# Reading an antibody interface on a Plasmodium dehydratase

The target is 4a-hydroxytetrahydrobiopterin dehydratase from Plasmodium, an enzyme of pterin cofactor recycling. The site is mostly helical, combining a stretch near the start of the chain with another near its end, plus their adjoining loops.

Target sequence: MIIFDKNKINTLIPLWNYKIKENCYNYIERKIIFPSFSQAWKFMNEISEHNEKINHHCKYINDYNKVKIKIYTHTLKDITEKDIKLANIIDDTLKNYDHEIKKEKTINK

Starting antibody Fv: VH: QVQLVQSGAEVKKPGASVKVSCKASGYTFTSYSINWVRQAPGQGLEWMGEIRILTDIIYYDEKFQGRVTMTRDTSISTAYMELSRLRSDDTAVYYCARGDFQGQEGPEYWGQGTTVTVSS VL: DIQMTQSPSFLSASVGDRVTITCRASQSVTSYLAWYQQKPEKAPKRLIYKASTLASGVPSRFSGSGSGTEFTLTISSLQPEDFATYYCQQYVSTFYTFGQGTKLEIK

Backbone model:
Amino acid sequence: MIIFDKNKINTLIPLWNYKIKENCYNYIERKIIFPSFSQAWKFMNEISEHNEKINHHCKYINDYNKVKIKIYTHTLKDITEKDIKLANIIDDTLKNYDHEIKKEKTINK
Amino acid sequence: QVQLVQSGAEVKKPGASVKVSCKASGYTFTSYSINWVRQAPGQGLEWMGEIRILTDIIYYDEKFQGRVTMTRDTSISTAYMELSRLRSDDTAVYYCARGDFQGQEGPEYWGQGTTVTVSS
Amino acid sequence: DIQMTQSPSFLSASVGDRVTITCRASQSVTSYLAWYQQKPEKAPKRLIYKASTLASGVPSRFSGSGSGTEFTLTISSLQPEDFATYYCQQYVSTFYTFGQGTKLEIK
Repeated sequence: MIIFDKNKINTLIPLWNYKIKENCYNYIERKIIFPSFSQAWKFMNEISEHNEKINHHCKYINDYNKVKIKIYTHTLKDITEKDIKLANIIDDTLKNYDHEIKKEKTINK
Repeated sequence: QVQLVQSGAEVKKPGASVKVSCKASGYTFTSYSINWVRQAPGQGLEWMGEIRILTDIIYYDEKFQGRVTMTRDTSISTAYMELSRLRSDDTAVYYCARGDFQGQEGPEYWGQGTTVTVSS
Repeated sequence: DIQMTQSPSFLSASVGDRVTITCRASQSVTSYLAWYQQKPEKAPKRLIYKASTLASGVPSRFSGSGSGTEFTLTISSLQPEDFATYYCQQYVSTFYTFGQGTKLEIK
């Protein structure tokens, strides 16, 4: 099982932010702003079908037209190939939606 | 420097299969995708599919679904495209092309092409 | 299936001319559009990606614009080495498609 560190994440999937929840787990996160709640909900519904198809799920946090997605492998409390695959599918799906890309500034270097 | 080197020209009869290889060098093979694109004589470019090397995510164009298989061998940095049940209208130059892992930039570096001729 | 239609299919021009090629999509591709140059018996070369981003090593006389369903490739001052066939390509969907091509010849 391969664990993906911050450098690999920034190289491979630069649209995602590497995050640490201290003494708990490491995860990847993406923040997206849609033109409407309807579009945000449609997007989450589409991704949910992929979650079931690949049997790998994520945390969705939705506030009106904003969606935050958190992904990690619970059994390892870290980021694996499964998380990268789901991130890839999410990014592919998102290409069909108007959206603003929200990437946190890298201030914790 | 980034280089994609494809296998040599092939002559096949209708009903046969062909497997074209694409050997990558000059970059981390698993961090990118490989696209397959063909071009019949005097015609435009036709996308066949894409394989994301690390995750083995594969997308096939609908017209080739069921006849095309895309694979890779990461130990020798090589991607493969196999097309079965060949017809005369499969005569074309077949290209491999490197894409970014997230599909944000489209194919960038192209192999030299492999000519496949299907005739009876 | 997203269809990409280029216009014109054929263009004759002189060195120094400003050339514009149009690409229309059957549905929105947002900004996921690339332009390629292909010379006879050579592999395509990427000129533009993400509708307007100039690829590395491509001369600044090439530019791309547009979003949604209509896109243009512009060559500001045509050079002898620019006579080639040009293709647009959408990559918004997981099934990419190319336009039919525009052949640019010397007048």

Antibody residues carry HC for heavy chain or LC for light chain, and all others belong to the target. Numbering is sequential along each chain. Every structure and binding outcome here comes from computation, not experiment. Each variant is built on, and compared with, the best design so far, called the parent sequence.

## 1. What does HC Gly103→Arg / LC Tyr96→Arg do?

This variant is predicted to bind much more weakly. HC Gly103 hydrogen-bonds through its backbone to target Lys95, which LC Tyr96 only grazes. The variant cannot be placed reliably, but two arginines near a lysine could bring both crowding and repulsion.

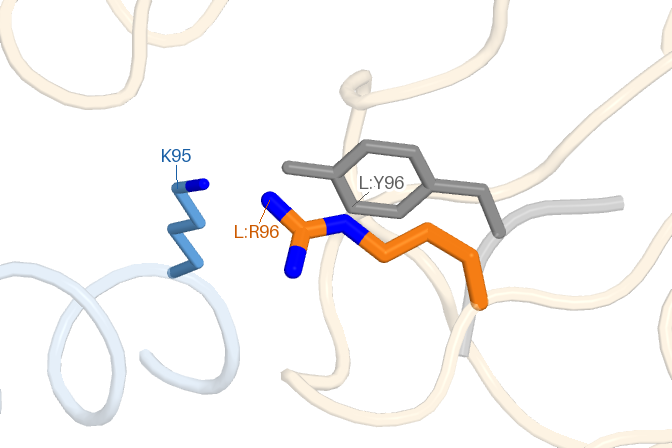
LC Tyr96→Arg beside target Lys95, with the old side chain gray, the new one orange and the target blue. In every panel, a dashed line is a polar contact in that particular model; some don't hold up in repeat predictions, and the text doesn't count them.

## 2. How does HC Ser31→Arg / LC Tyr91→Glu fare?

The pair is expected to reduce affinity sharply. In the parent sequence, HC Ser31 brushes target Leu12, and the LC Tyr91 backbone hydrogen-bonds to Lys95. No trustworthy binding geometry emerges, and neither new charge can be blamed individually.

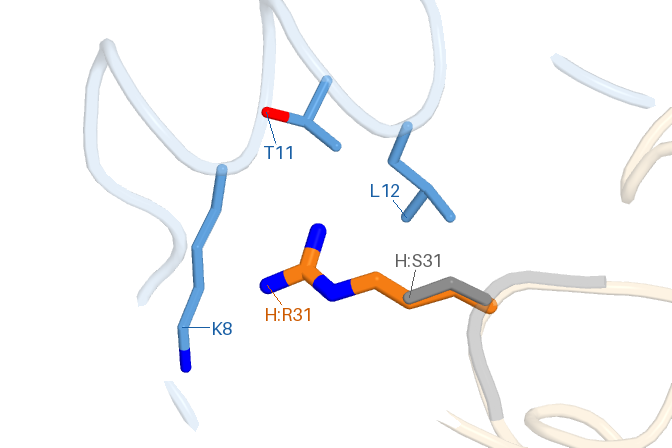
HC Ser31→Arg, overlaid on the parent's pose, with target Lys8, Thr11 and Leu12.

## 3. What about HC Thr55→Ala / HC Phe101→Ser?

These changes are expected to hurt badly. HC Thr55 rests against target Ile84 and Lys85, while HC Phe101 covers Leu12, Ile13, Ile84 and Asn88. The variant's placement is uncertain, but shrinking both side chains probably sacrifices substantial buried surface.

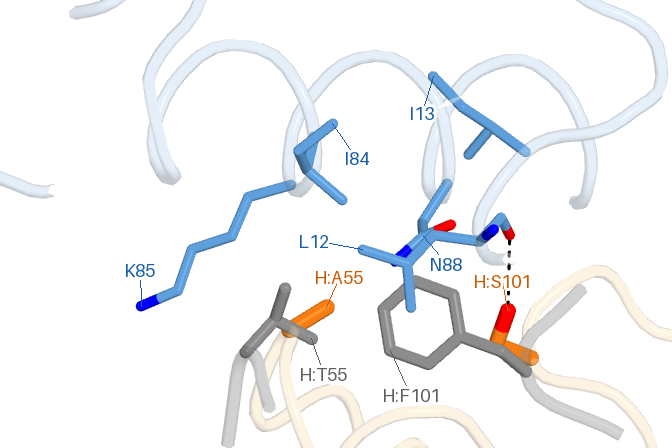
HC Thr55→Ala / HC Phe101→Ser with target Leu12, Ile13, Ile84, Lys85 and Asn88.

## 4. What happens with HC Gly103→Glu?

Much weaker binding is predicted, without a dependable model of the complex. Glutamate might seem a natural partner for target Lys95, yet both charges have now fared poorly here. Glycine's size or flexibility may be what lets this CDR-H3 backbone reach the lysine.

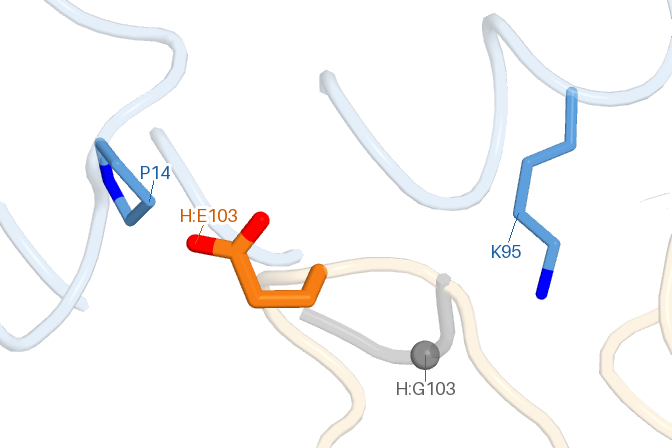
HC Gly103→Glu, overlaid on the parent's pose, with target Pro14 and Lys95.

## 5. How does HC Thr55→Val compare?

Valine is expected to enhance affinity and joins the parent sequence. This CDR-H2 position still lies against target Ile84 and Lys85, with a methyl replacing the hydroxyl. That likely suits the isoleucine and the lysine's hydrocarbon stem, even though HC Arg52 now sits near the similarly charged Lys95.

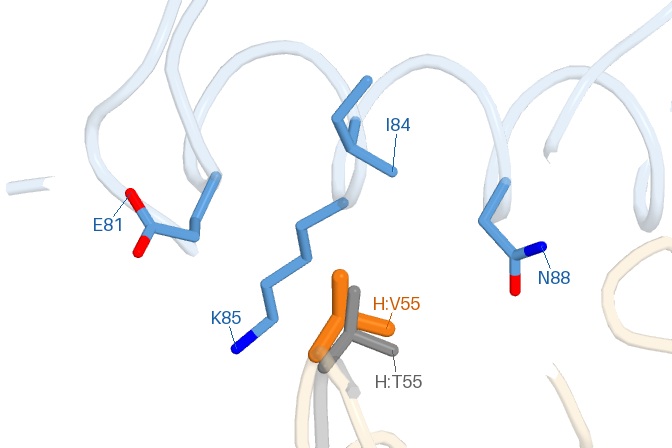
HC Thr55→Val with target Glu81, Ile84, Lys85 and Asn88.

## 6. What does HC Ser31→Asp / LC Thr30→Arg do?

The variant is predicted to bind more tightly, and both changes carry forward. The old residues hardly reach the target. Now HC Asp31 forms a salt bridge with target Lys8 and leans on Leu12. LC Arg30 pairs with Asp98, hydrogen-bonds to the backbone of Lys95 and Asn96, and lies against Asn96 and Tyr97. Complementary charges plausibly explain the gain, though this variant cannot divide the credit.

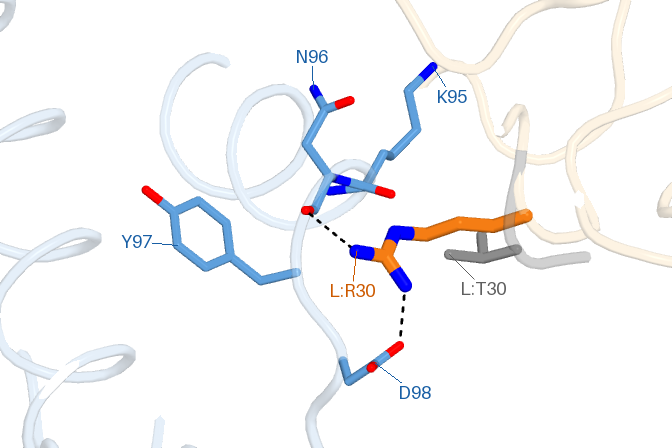
LC Thr30→Arg with target Lys95, Asn96, Tyr97 and Asp98.

## 7. Does HC Val55→Ile make a difference?

Predicted affinity is about the same, so valine stays. Isoleucine keeps target Ile84 and Lys85 and reaches Asn88, but HC Ile57 loses its own Asn88 contact. The extra carbon seems merely to redistribute packing.

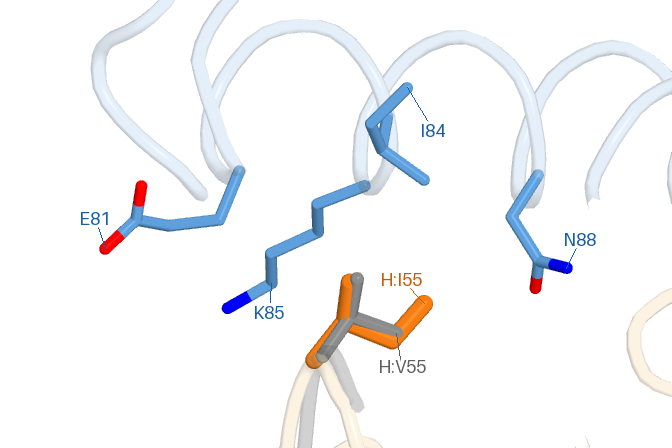
HC Val55→Ile with target Glu81, Ile84, Lys85 and Asn88.

## 8. What about HC Val55→Tyr / HC Phe101→Tyr?

Together they are expected to reduce affinity greatly. HC Tyr55 trades target Lys85 for Glu81. HC Tyr101 still touches Leu12 and Asn88, but loses Ile13, Ile84 and the backbone hydrogen bond to Asn88. A hydroxyl may fit this greasy patch poorly, although either change could be responsible.

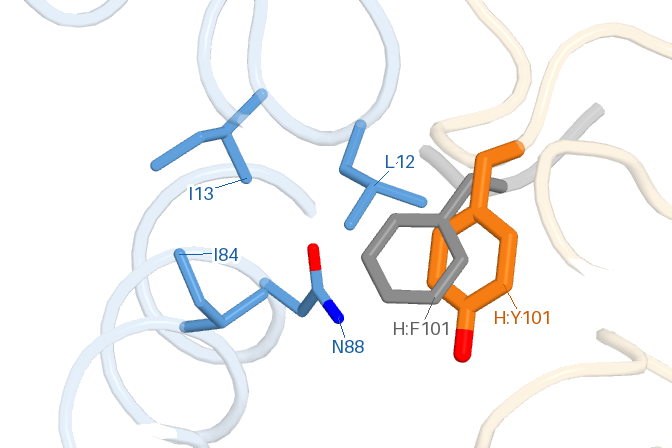
HC Phe101→Tyr with target Leu12, Ile13, Ile84 and Asn88.

## 9. How does HC Val55→Tyr / HC Gln102→Asn fare?

It is predicted to bind more weakly. The shorter HC Asn102 retains a hydrogen bond to target Asp91 but leaves Ile13 and Pro14. HC Tyr55 gives up Ile84 and hydrogen-bonds to Asn88, while HC Tyr59 loses its bond to Asp92. The added ring may be displacing its neighbors.

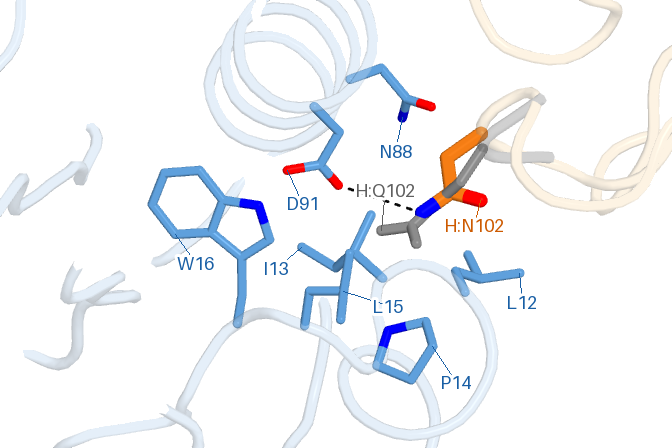
HC Gln102→Asn among target residues including Ile13, Pro14 and Asp91.

## 10. What happens with HC Ile57→Val?

Binding is expected to hold steady, and the parent sequence stands. Valine keeps target Lys85 but falls short of Asn88, suggesting that isoleucine's contact there contributes little.

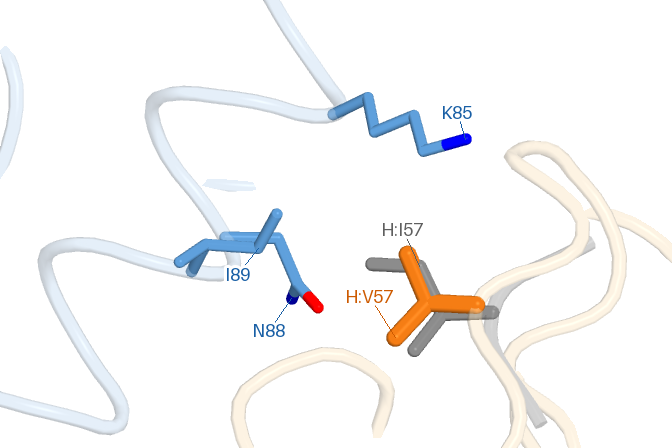
HC Ile57→Val with target Lys85, Asn88 and Ile89.

## 11. How does HC Gln102→Thr compare?

No real shift in affinity is predicted, so glutamine remains. Threonine still touches target Ile13 while losing Pro14 and the hydrogen bond to Asp91. Such a bond may earn little when water can satisfy both partners instead.

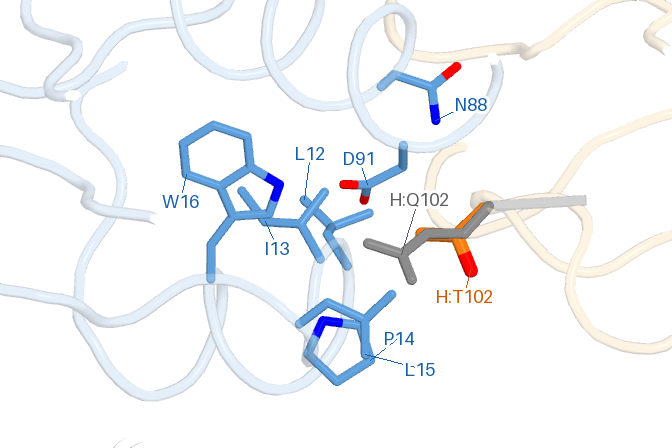
HC Gln102→Thr among target residues including Ile13, Pro14 and Asp91.

## 12. What does LC Arg30→Ile do?

This change is expected to hurt. Isoleucine makes no lasting contact, forfeiting the salt bridge to target Asp98 and the hydrogen bonds to the Lys95 and Asn96 backbone. That suggests arginine's reach and charge contribute in their own right.

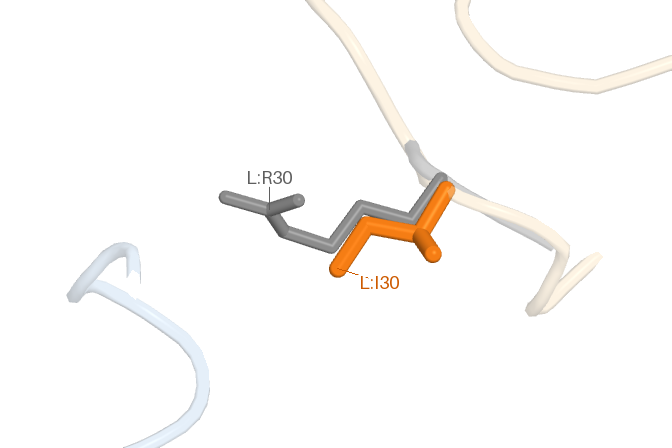
LC Arg30→Ile, with the parent overlaid on the variant's pose and no target residue near enough to draw.

## 13. Does HC Ile57→Leu make a difference?

Leucine is expected to help and enters the parent sequence. It keeps target Lys85 and Asn88 and adds Ile89, while HC Tyr59 settles against Asp92. Moving the branch outward probably fits the helix better. Elsewhere, HC Phe101 leaves Ile13, and HC Gln102 swaps its Asp91 hydrogen bond for one to the Leu12 backbone.

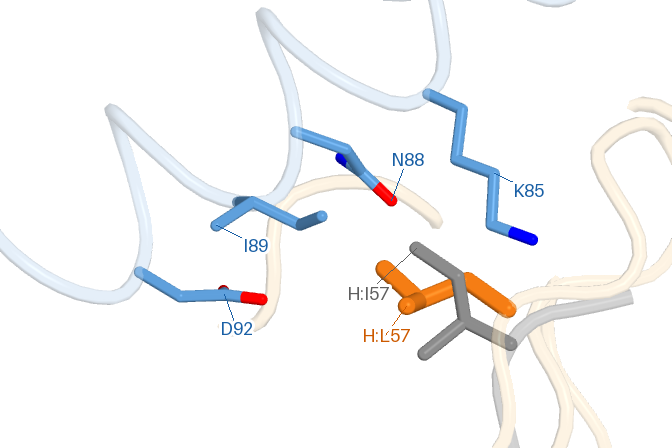
HC Ile57→Leu with target Lys85, Asn88, Ile89 and Asp92.

## 14. What about HC Val55→Phe / HC Gln102→Ser?

This variant is predicted to bind far more weakly. HC Ser102 only skims the surface, losing glutamine's hydrogen bonds to the backbone of target Thr11 and Leu12. HC Phe55 keeps Ile84 and Lys85 but drops Glu81, and HC Leu57 leaves Lys85. Crowding at one position and a gap at the other may both contribute.

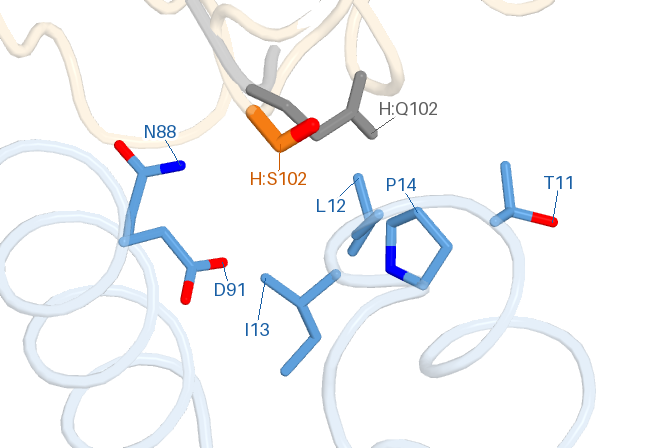
HC Gln102→Ser among target residues including Thr11, Leu12 and Pro14.

## 15. How does HC Val55→Tyr fare alone?

Tyrosine is expected to reduce affinity. It gains a hydrogen bond to target Asn88, but HC Arg52 loses its own. HC Leu57 also leaves Asn88, and HC Leu54 leaves Leu12. The ring apparently makes room at its neighbors' expense.

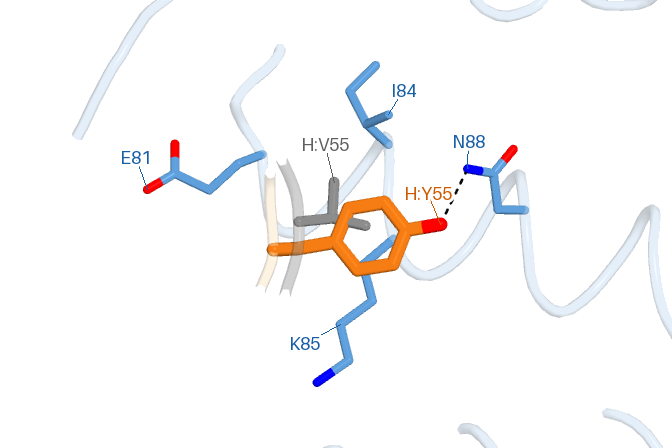
HC Val55→Tyr with target Glu81, Ile84, Lys85 and Asn88.

## 16. What happens with HC Arg52→Gln?

The prediction is for much weaker binding. Glutamine preserves the hydrogen bond to target Asn88 but cannot replace the salt bridge to Asp92. HC Leu57 and HC Tyr59 lose some packing too, so that charge pair probably anchors CDR-H2.

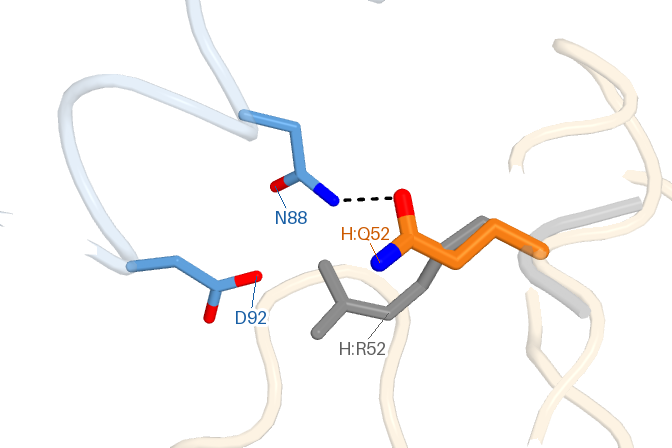
HC Arg52→Gln with target Asn88 and Asp92.

## 17. What does HC Val55→Ile / HC Tyr59→Val do?

The combination is expected to hurt severely. HC Val59 loses tyrosine's hydrogen bond and packing with target Asp92. HC Ile55 reaches Asn88, while HC Leu57 leaves Asn88 and Ile89. Since HC Ile55 was neutral in an earlier parent sequence, losing tyrosine is the likelier cause.

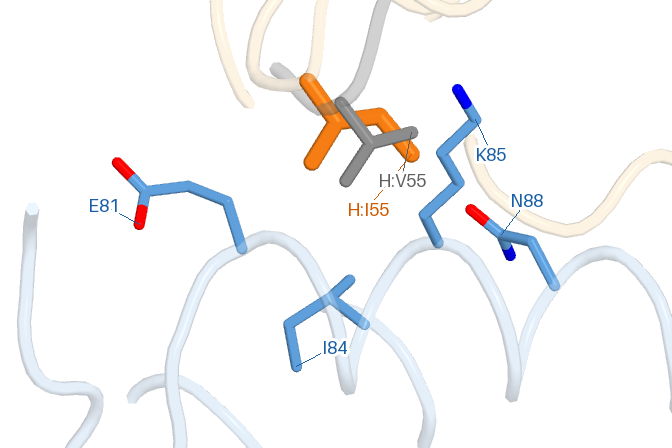
HC Val55→Ile with target Glu81, Ile84, Lys85 and Asn88.

## 18. How does LC Ser93→Gly compare?

Predicted binding is essentially unchanged, and serine stays. Both residues merely brush target Lys95 and Asn96, so there is presumably little to lose.

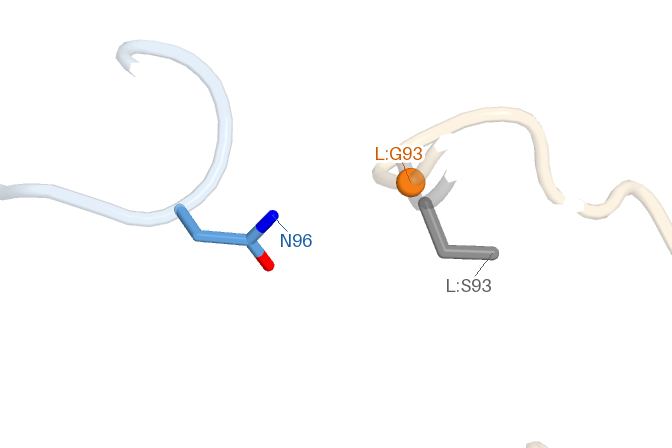
LC Ser93→Gly with target Asn96.

## What does this target want from a binder?

The best design is variant 13, carrying HC Ser31→Asp / HC Thr55→Val / HC Ile57→Leu / LC Thr30→Arg. It is predicted to bind far more tightly than the start, with a confidently modelled interface.

Final sequence: VH: QVQLVQSGAEVKKPGASVKVSCKASGYTFTDYSINWVRQAPGQGLEWMGEIRILVDLIYYDEKFQGRVTMTRDTSISTAYMELSRLRSDDTAVYYCARGDFQGQEGPEYWGQGTTVTVSS VL: DIQMTQSPSFLSASVGDRVTITCRASQSVRSYLAWYQQKPEKAPKRLIYKASTLASGVPSRFSGSGSGTEFTLTISSLQPEDFATYYCQQYVSTFYTFGQGTKLEIK

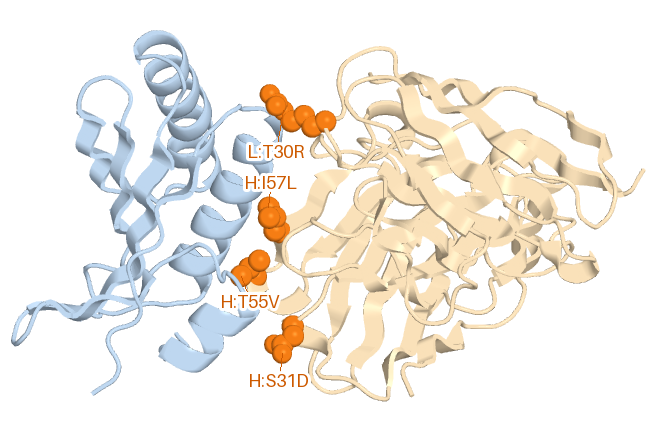
The final complex, with the target pale blue, the antibody pale orange and the changed side chains as orange spheres.

The predictions favor a closely fitted nonpolar center: HC Phe101 against target Leu12 and Ile84, a compact aliphatic residue such as HC Val55 on Ile84 and Lys85, and HC Leu57 reaching Ile89.

Around it, they favor matched polar partners. HC Arg52 and HC Tyr59 hold target Asp92, and LC Arg30 meets Asp98. HC Asp31 pairs with Lys8, though it is never tested alone. HC Gln102 and LC Ser93 tolerate threonine and glycine, respectively.

The models argue against an aromatic ring at HC position 55, removing the charge of either key arginine, and replacing HC Gly103 with a charged side chain where the backbone approaches target Lys95.